# Side-chain changes in a helical minibinder against a VOC domain-containing protein

The starting design was a 78-residue minibinder that laid its second and third helices against a VOC domain-containing protein. All structures and binding effects described here are model predictions, not experimental findings.

Target sequence: MTGFADHRRIATITLVVADYDEAIAWYVGKLGFVLCDDIELGDGKRWVTVTPAVGQGPRLLLAEALDDVQKSRVGDQTGGRVVLFLETDDFARDHATMLENGVEFHETPRHEPYGTVAVFADLYGNLWDLIEPKR

Starting binder: GLDEVERWLAELQREVQKRYEGDEEAQRLIRVLFKVLKRQIRKLKAKNLTPEEERKAAREMTKLIRETTRNLIRNLDQ

This is the structural model for those sequences.
Amino acid sequence: MTGFADHRRIATITLVVADYDEAIAWYVGKLGFVLCDDIELGDGKRWVTVTPAVGQGPRLLLAEALDDVQKSRVGDQTGGRVVLFLETDDFARDHATMLENGVEFHETPRHEPYGTVAVFADLYGNLWDLIEPKR
Amino acid sequence: GLDEVERWLAELQREVQKRYEGDEEAQRLIRVLFKVLKRQIRKLKAKNLTPEEERKAAREMTKLIRETTRNLIRNLDQ
Repeated sequence: MTGFADHRRIATITLVVADYDEAIAWYVGKLGFVLCDDIELGDGKRWVTVTPAVGQGPRLLLAEALDDVQKSRVGDQTGGRVVLFLETDDFARDHATMLENGVEFHETPRHEPYGTVAVFADLYGNLWDLIEPKR
Repeated sequence: GLDEVERWLAELQREVQKRYEGDEEAQRLIRVLFKVLKRQIRKLKAKNLTPEEERKAAREMTKLIRETTRNLIRNLDQ
């Protein structure tokens, strides 16, 4: 058999952070993510993963910046573009909860043909979309 | 203070674990979260905080513990 198998998926996406515990507190506390793993790897490195919901989609790996290049990318992982899209089944519910938790939204919600969307910033200033797709 | 928050965290962990008794994955996720929360308290206690700074840290930790535990329970109940 040649070619790629149909079982492949993007399982983990890395986000460079300034501090493991600070990032955990924000994503778990403010966005309601689940902390899936926190495993010591030695020399201060940890394998820390979070996910919006257990058993769904990829996990976000929170990777503490080690050198000056990585530190310079905290909050600037994509140069000002949206880094990730957080899909929801109920935009109004999650938007209201995130506002109540102090999450910084950079616009009022837009009602587009493809769904309801608004840009928010994480604790470091990385931009995300909160999006409820139509249908 | 931070000592009182730490005692409360231990009691809360027991209550949450009892709620999901028999659910092995829930127990694992609870242990992961509470280990991190305990680590944060230990880090704060290792600092030379003034009494005012300690009161503020205790309030902030209490809020964090409530937020993260509530969110975990909500996720586990889905």

Along binder helix 2, R28 formed a salt bridge with target D37 and a hydrogen bond to the backbone of target C36. Binder L29, V32 and V36 covered a largely nonpolar patch of the target made of I24, V34, L35 and C36. Further along, binder R39, Q40 and K43 gathered around the target's D21, with R39 also reaching target D38.

On helix 3, binder L64 and T68 rested on A25 and V28 of a target helix. Binder E67 paired with target K30, N71 hydrogen-bonded to the target backbone at V28 and G29, and N75 lay against target V34.

Each mutant was compared with the current lead, initially this design.

## E67K and T68V

The mutant carrying E67K and T68V scored below the starting design. Reversing the charge at binder position 67 removed the salt bridge to target K30, although the lysine found hydrogen bonds to the target's N101 and G29 backbone. Valine still packed on target V28, as threonine had. The missing ion pair is a plausible cause, but the two changes were not separated.

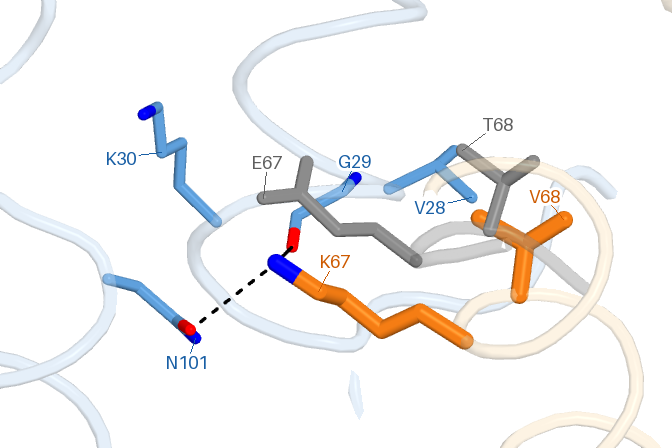
E67K and T68V near target V28, G29, K30 and N101, with old side chains in gray, new ones in orange and target residues in blue. In every panel, a dashed line is a polar contact in that particular model; the discussion ignores those that don't recur across predictions.

## K43R and E67A

Together, K43R and E67A gave a large predicted loss. Binder K43 and E67 had formed salt bridges with target D21 and K30, respectively. Arginine keeps the charge whereas alanine discards it, but the mutant could not be placed reliably, so its contacts offer no explanation.

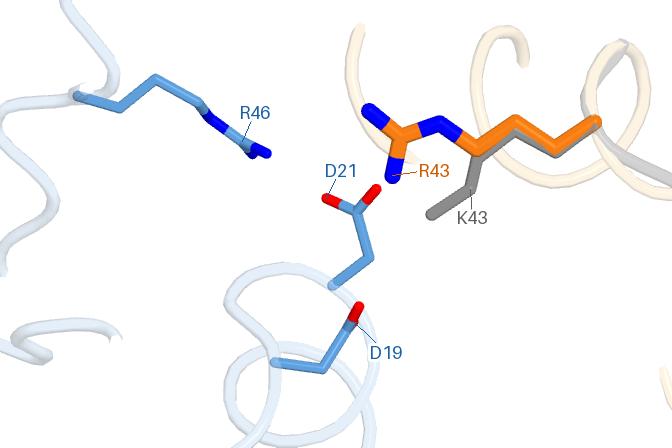
K43R near target D19, D21 and R46, with the mutant laid onto the earlier pose.

## L29F and K43I

Predicted affinity fell steeply with L29F and K43I. Phenylalanine added bulk where the binder's leucine had met target V34 and C36, and isoleucine could not replace the lysine's salt bridge to target D21. No trustworthy pose emerged, and either change could have been responsible.

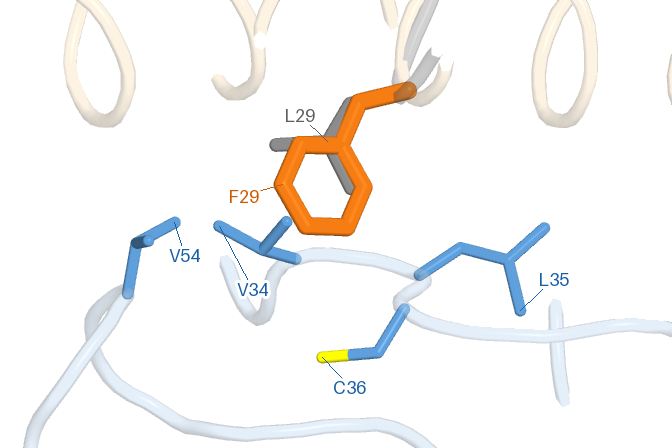
L29F near target V34, L35, C36 and V54, with the mutant laid onto the earlier pose.

## L72F

On its own, L72F was predicted to be very harmful. The binder's leucine had only grazed target V34, and phenylalanine made no consistent target contact. On helix 2, R28 lost target C36 and D37, and L29 left target V34. The larger ring may have disturbed how the binder's helices fit together.

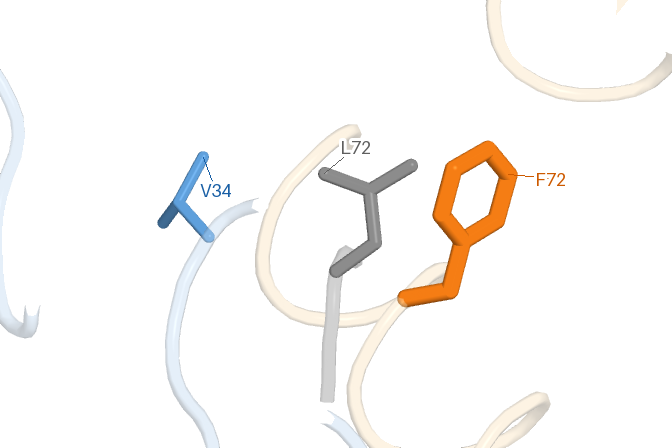
L72F with target V34.

## Q40T and T68E

The Q40T and T68E mutant scored far below the current lead. Its placement was uncertain, so any explanation is inference. Threonine may have been too short to reach the target's D21 backbone as glutamine had, while glutamate brought a charge to a position that had packed against the target's nonpolar V28.

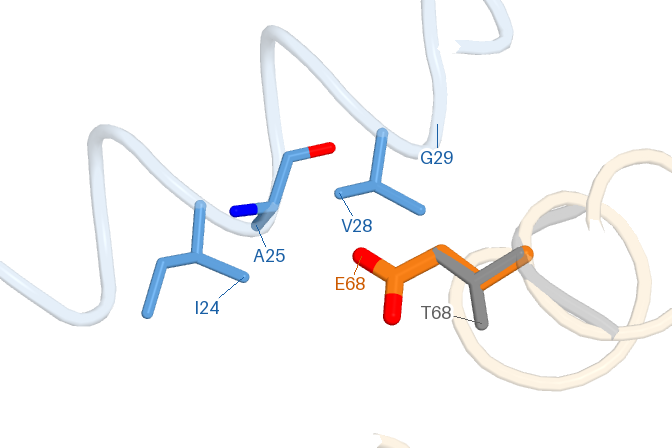
T68E near target I24, A25, V28 and G29, with the mutant laid onto the earlier pose.

## R28A and E67K

Combining R28A with E67K greatly reduced predicted binding. Alanine gave up the arginine's links to target C36 and D37. The lysine again hydrogen-bonded to target N101 in place of the salt bridge to target K30. Both helices thus lost an ion pair, which may explain why the drop exceeded that of the earlier E67K mutant.

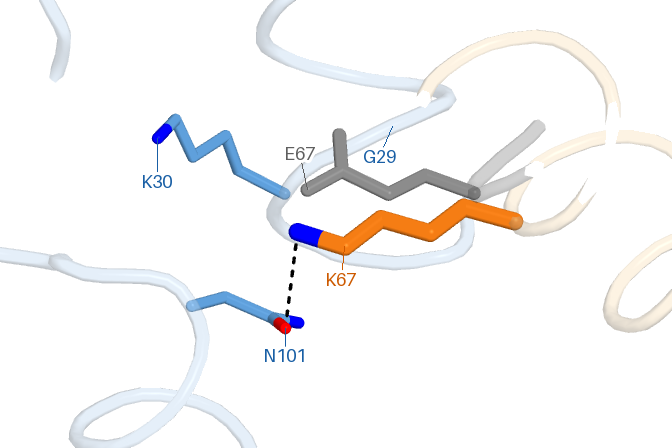
E67K with target G29, K30 and N101.

## V32S and R39L

V32S with R39L produced a predicted loss. The binder shifted, and serine hydrogen-bonded to target D38 where valine had packed on target L35. Leucine touched target D21 but could not reproduce the arginine's salt bridges to D21 and D38. A neutral hydrogen bond was probably poor compensation at so acidic a patch.

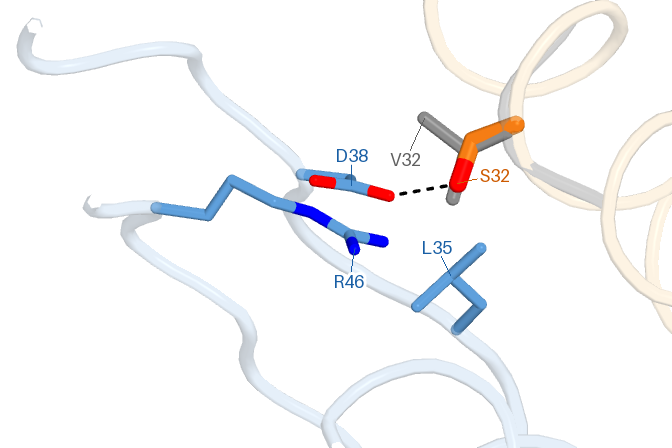
V32S near target L35, D38 and R46, with the old binder laid onto the new pose.

## K43N and N71R

Predicted binding was sharply reduced by K43N and N71R. Asparagine at binder position 43 let go of target D21. Arginine at 71 exchanged hydrogen bonds to the target's V28 and G29 backbone for bonding at target G32, and packed on target V34. The pose moved, and the new contacts apparently did not make up for the old.

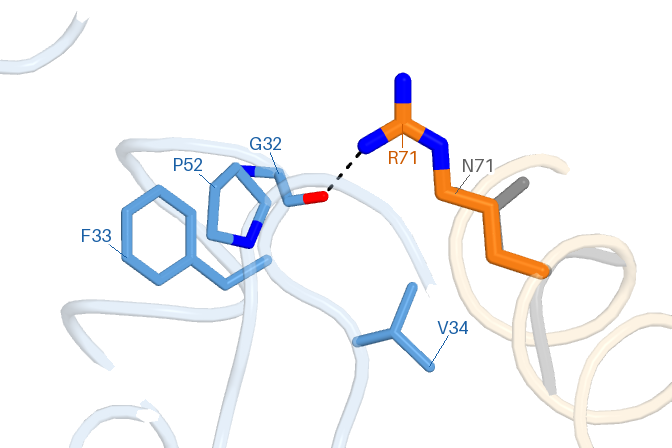
N71R near target G32, F33, V34 and P52, with the old binder laid onto the new pose.

## V32Y and E67H

A large predicted loss followed V32Y and E67H. Tyrosine is much bigger than the valine that had sat on target L35, and histidine cannot supply a negative partner for target K30. With no dependable pose, crowding and lost charge pairing both remain possible causes.

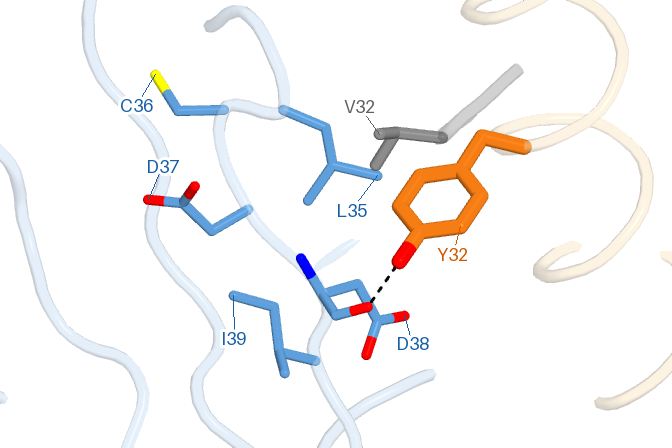
V32Y with target L35, C36, D37, D38 and I39.

## L33I and E67G

With L33I and E67G, the design scored well below the current lead. Isoleucine packed on target V28 and L35, which leucine had only brushed. Glycine, however, abandoned the salt bridge to target K30 and may also have weakened helix 3. Binder R28 and L29 lost contacts too, so closer packing at one spot did not mean a better interface overall.

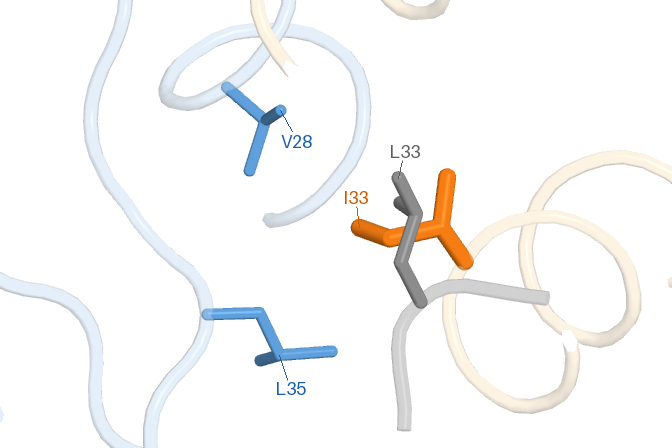
L33I with target V28 and L35.

## R39Q and L64Y

The pair R39Q and L64Y was predicted to be strongly harmful. Glutamine removed the charge that had engaged target D21 and D38, and tyrosine put a large ring where leucine had fitted against target A25. The model did not settle on a convincing complex, leaving each change's share unknown.

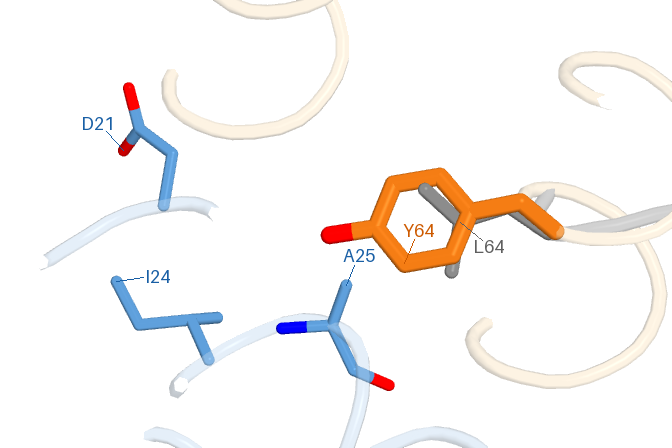
L64Y near target D21, I24 and A25, with the mutant laid onto the earlier pose.

## L64G

Predicted affinity fell with L64G alone. The binder lost its packing on target A25, while gaining contacts from L72 to target V34 and from N75 to the target's V54 backbone. This suggests that the leucine was useful, through its nonpolar contact, its support of the helix, or both.

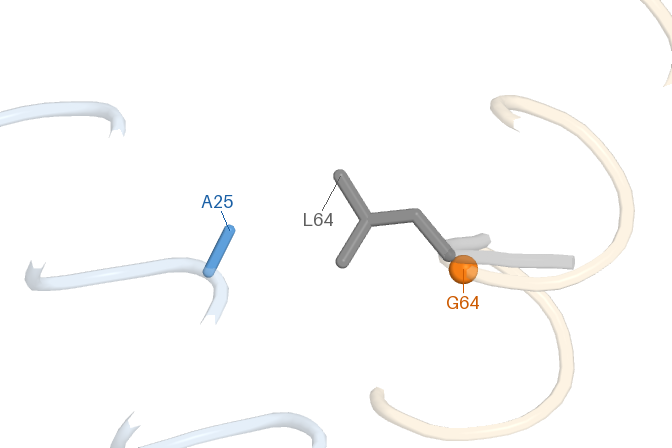
L64G with target A25.

## K18R

K18R improved predicted binding, and this mutant became the current lead. The position lies on binder helix 1, and neither lysine nor arginine held a contact with the target. The interface contacts do not explain the gain.

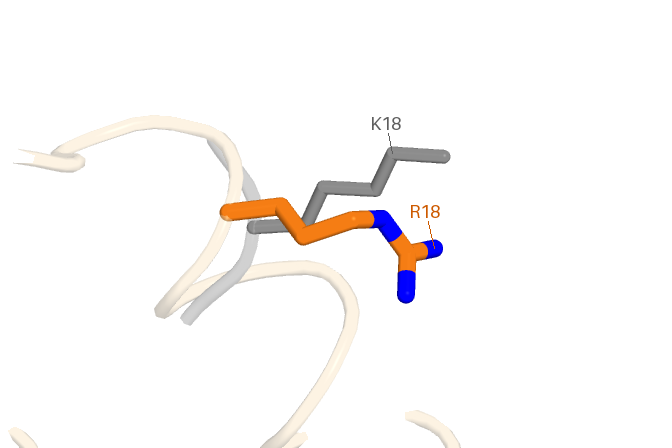
K18R, with no target residue close enough to be drawn.

## N48P

Adding N48P to the K18R design gave a predicted loss. Neither side chain engaged the target from this binder loop. Elsewhere, binder K43 gained a salt bridge to target D19, but L29 left target V54 and V32 left target D37. Proline's restricted backbone may have altered the set of the neighboring helices.

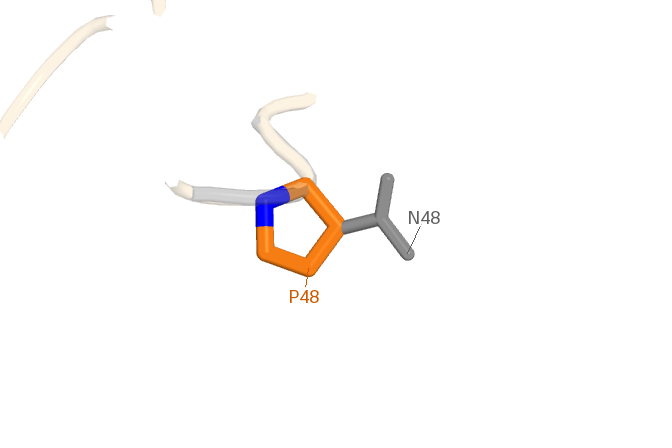
N48P, with the old binder laid onto the new pose and no target residue close enough to be drawn.

## E25R and L29N

The mutant with E25R and L29N scored far below the current lead. Binder position 25 stayed clear of the target before and after. Asparagine at 29 lost the leucine's packing on target V34 and V54, and the pose shifted. A polar group probably suited this nonpolar patch poorly, though the charge reversal at 25 may have contributed.

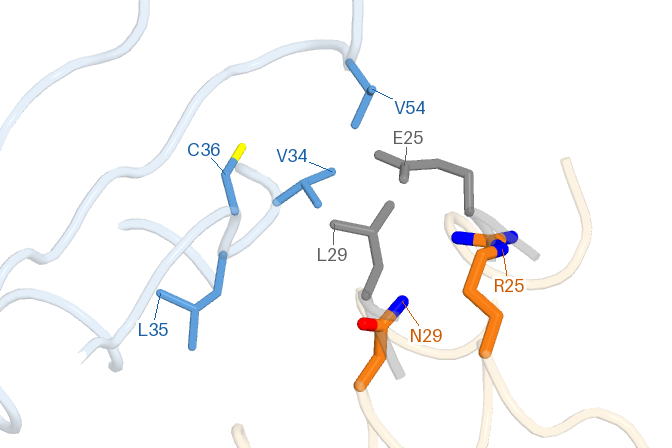
L29N and E25R near target V34, L35, C36 and V54.

## Q40V and K63I

Predicted affinity rose with Q40V and K63I, which joined K18R in the current lead. Valine packed on target D21, as glutamine had. Isoleucine only skimmed target K30, but it removed a positive charge from beside that lysine, plausibly relieving repulsion. Binder V36 and R39 now packed on target D21, and K43 on target D19, while R28 lost target C36 and D37. Neither change was tested alone, so the credit belongs to the pair.

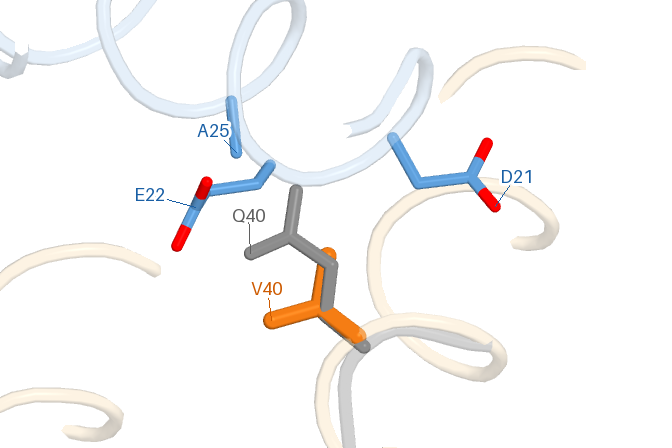
Q40V near target D21, E22 and A25, with the old binder laid onto the new pose.

## V32A

V32A left predicted binding essentially unchanged and was not kept. By this stage the binder's valine made only glancing contact with target L35 and D38, and alanine still grazed L35. There was apparently little packing to lose.

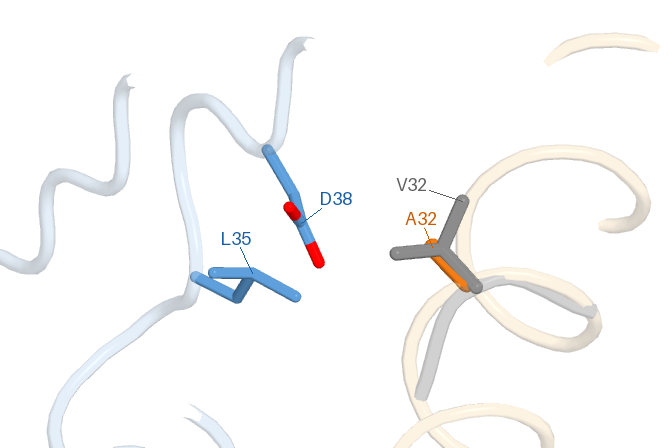
V32A with target L35 and D38.

## The final design: K18R, Q40V and K63I

The best design carried K18R, Q40V and K63I. It scored far above the start, and its interface was predicted with confidence.

Final binder: GLDEVERWLAELQREVQRRYEGDEEAQRLIRVLFKVLKRVIRKLKAKNLTPEEERKAAREMTILIRETTRNLIRNLDQ

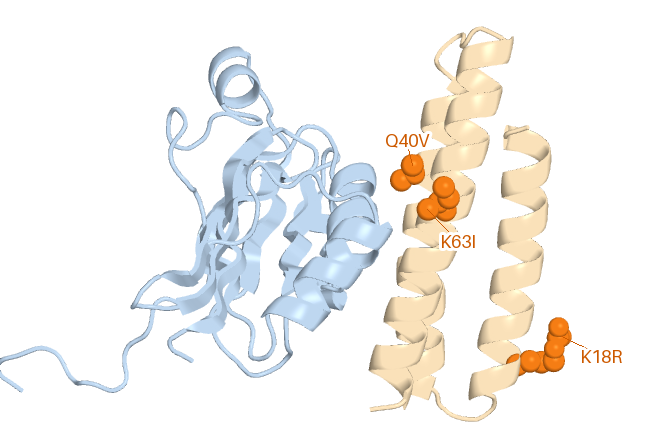
The final complex, with the target in pale blue, the binder in pale orange and side chains that differ from the start as orange spheres.

## What the target wants

The predictions favor complementary charges on both contacting helices. Binder R39 and K43 served the target's acidic D19, D21 and D38, while binder E67 paired with target K30, ideally with an uncharged residue at nearby binder position 63. Every mutant that replaced R39, K43 or E67 scored lower, even with arginine at 43, although each also carried a second change.

Around those charges, the predictions favor modest side chains that pack closely: binder V36 and V40 against target D21, with V36 also on I24; L64 on target A25 and K30; and T68 on target V28. Binder N71 supplied an amide for the target's V28 and G29 backbone, and N75 covered target V34. Position 32 tolerated alanine, and the binder's R28 salt bridge was absent from the best design. Arginine was preferred at binder position 18, for reasons the contacts do not show.

The clearest things to avoid, each tested alone, were glycine at 64, phenylalanine at 72 and proline at 48. Paired changes also argue, less firmly, against aromatic rings at 29, 32 and 64, asparagine at 29 and a negative charge facing target V28.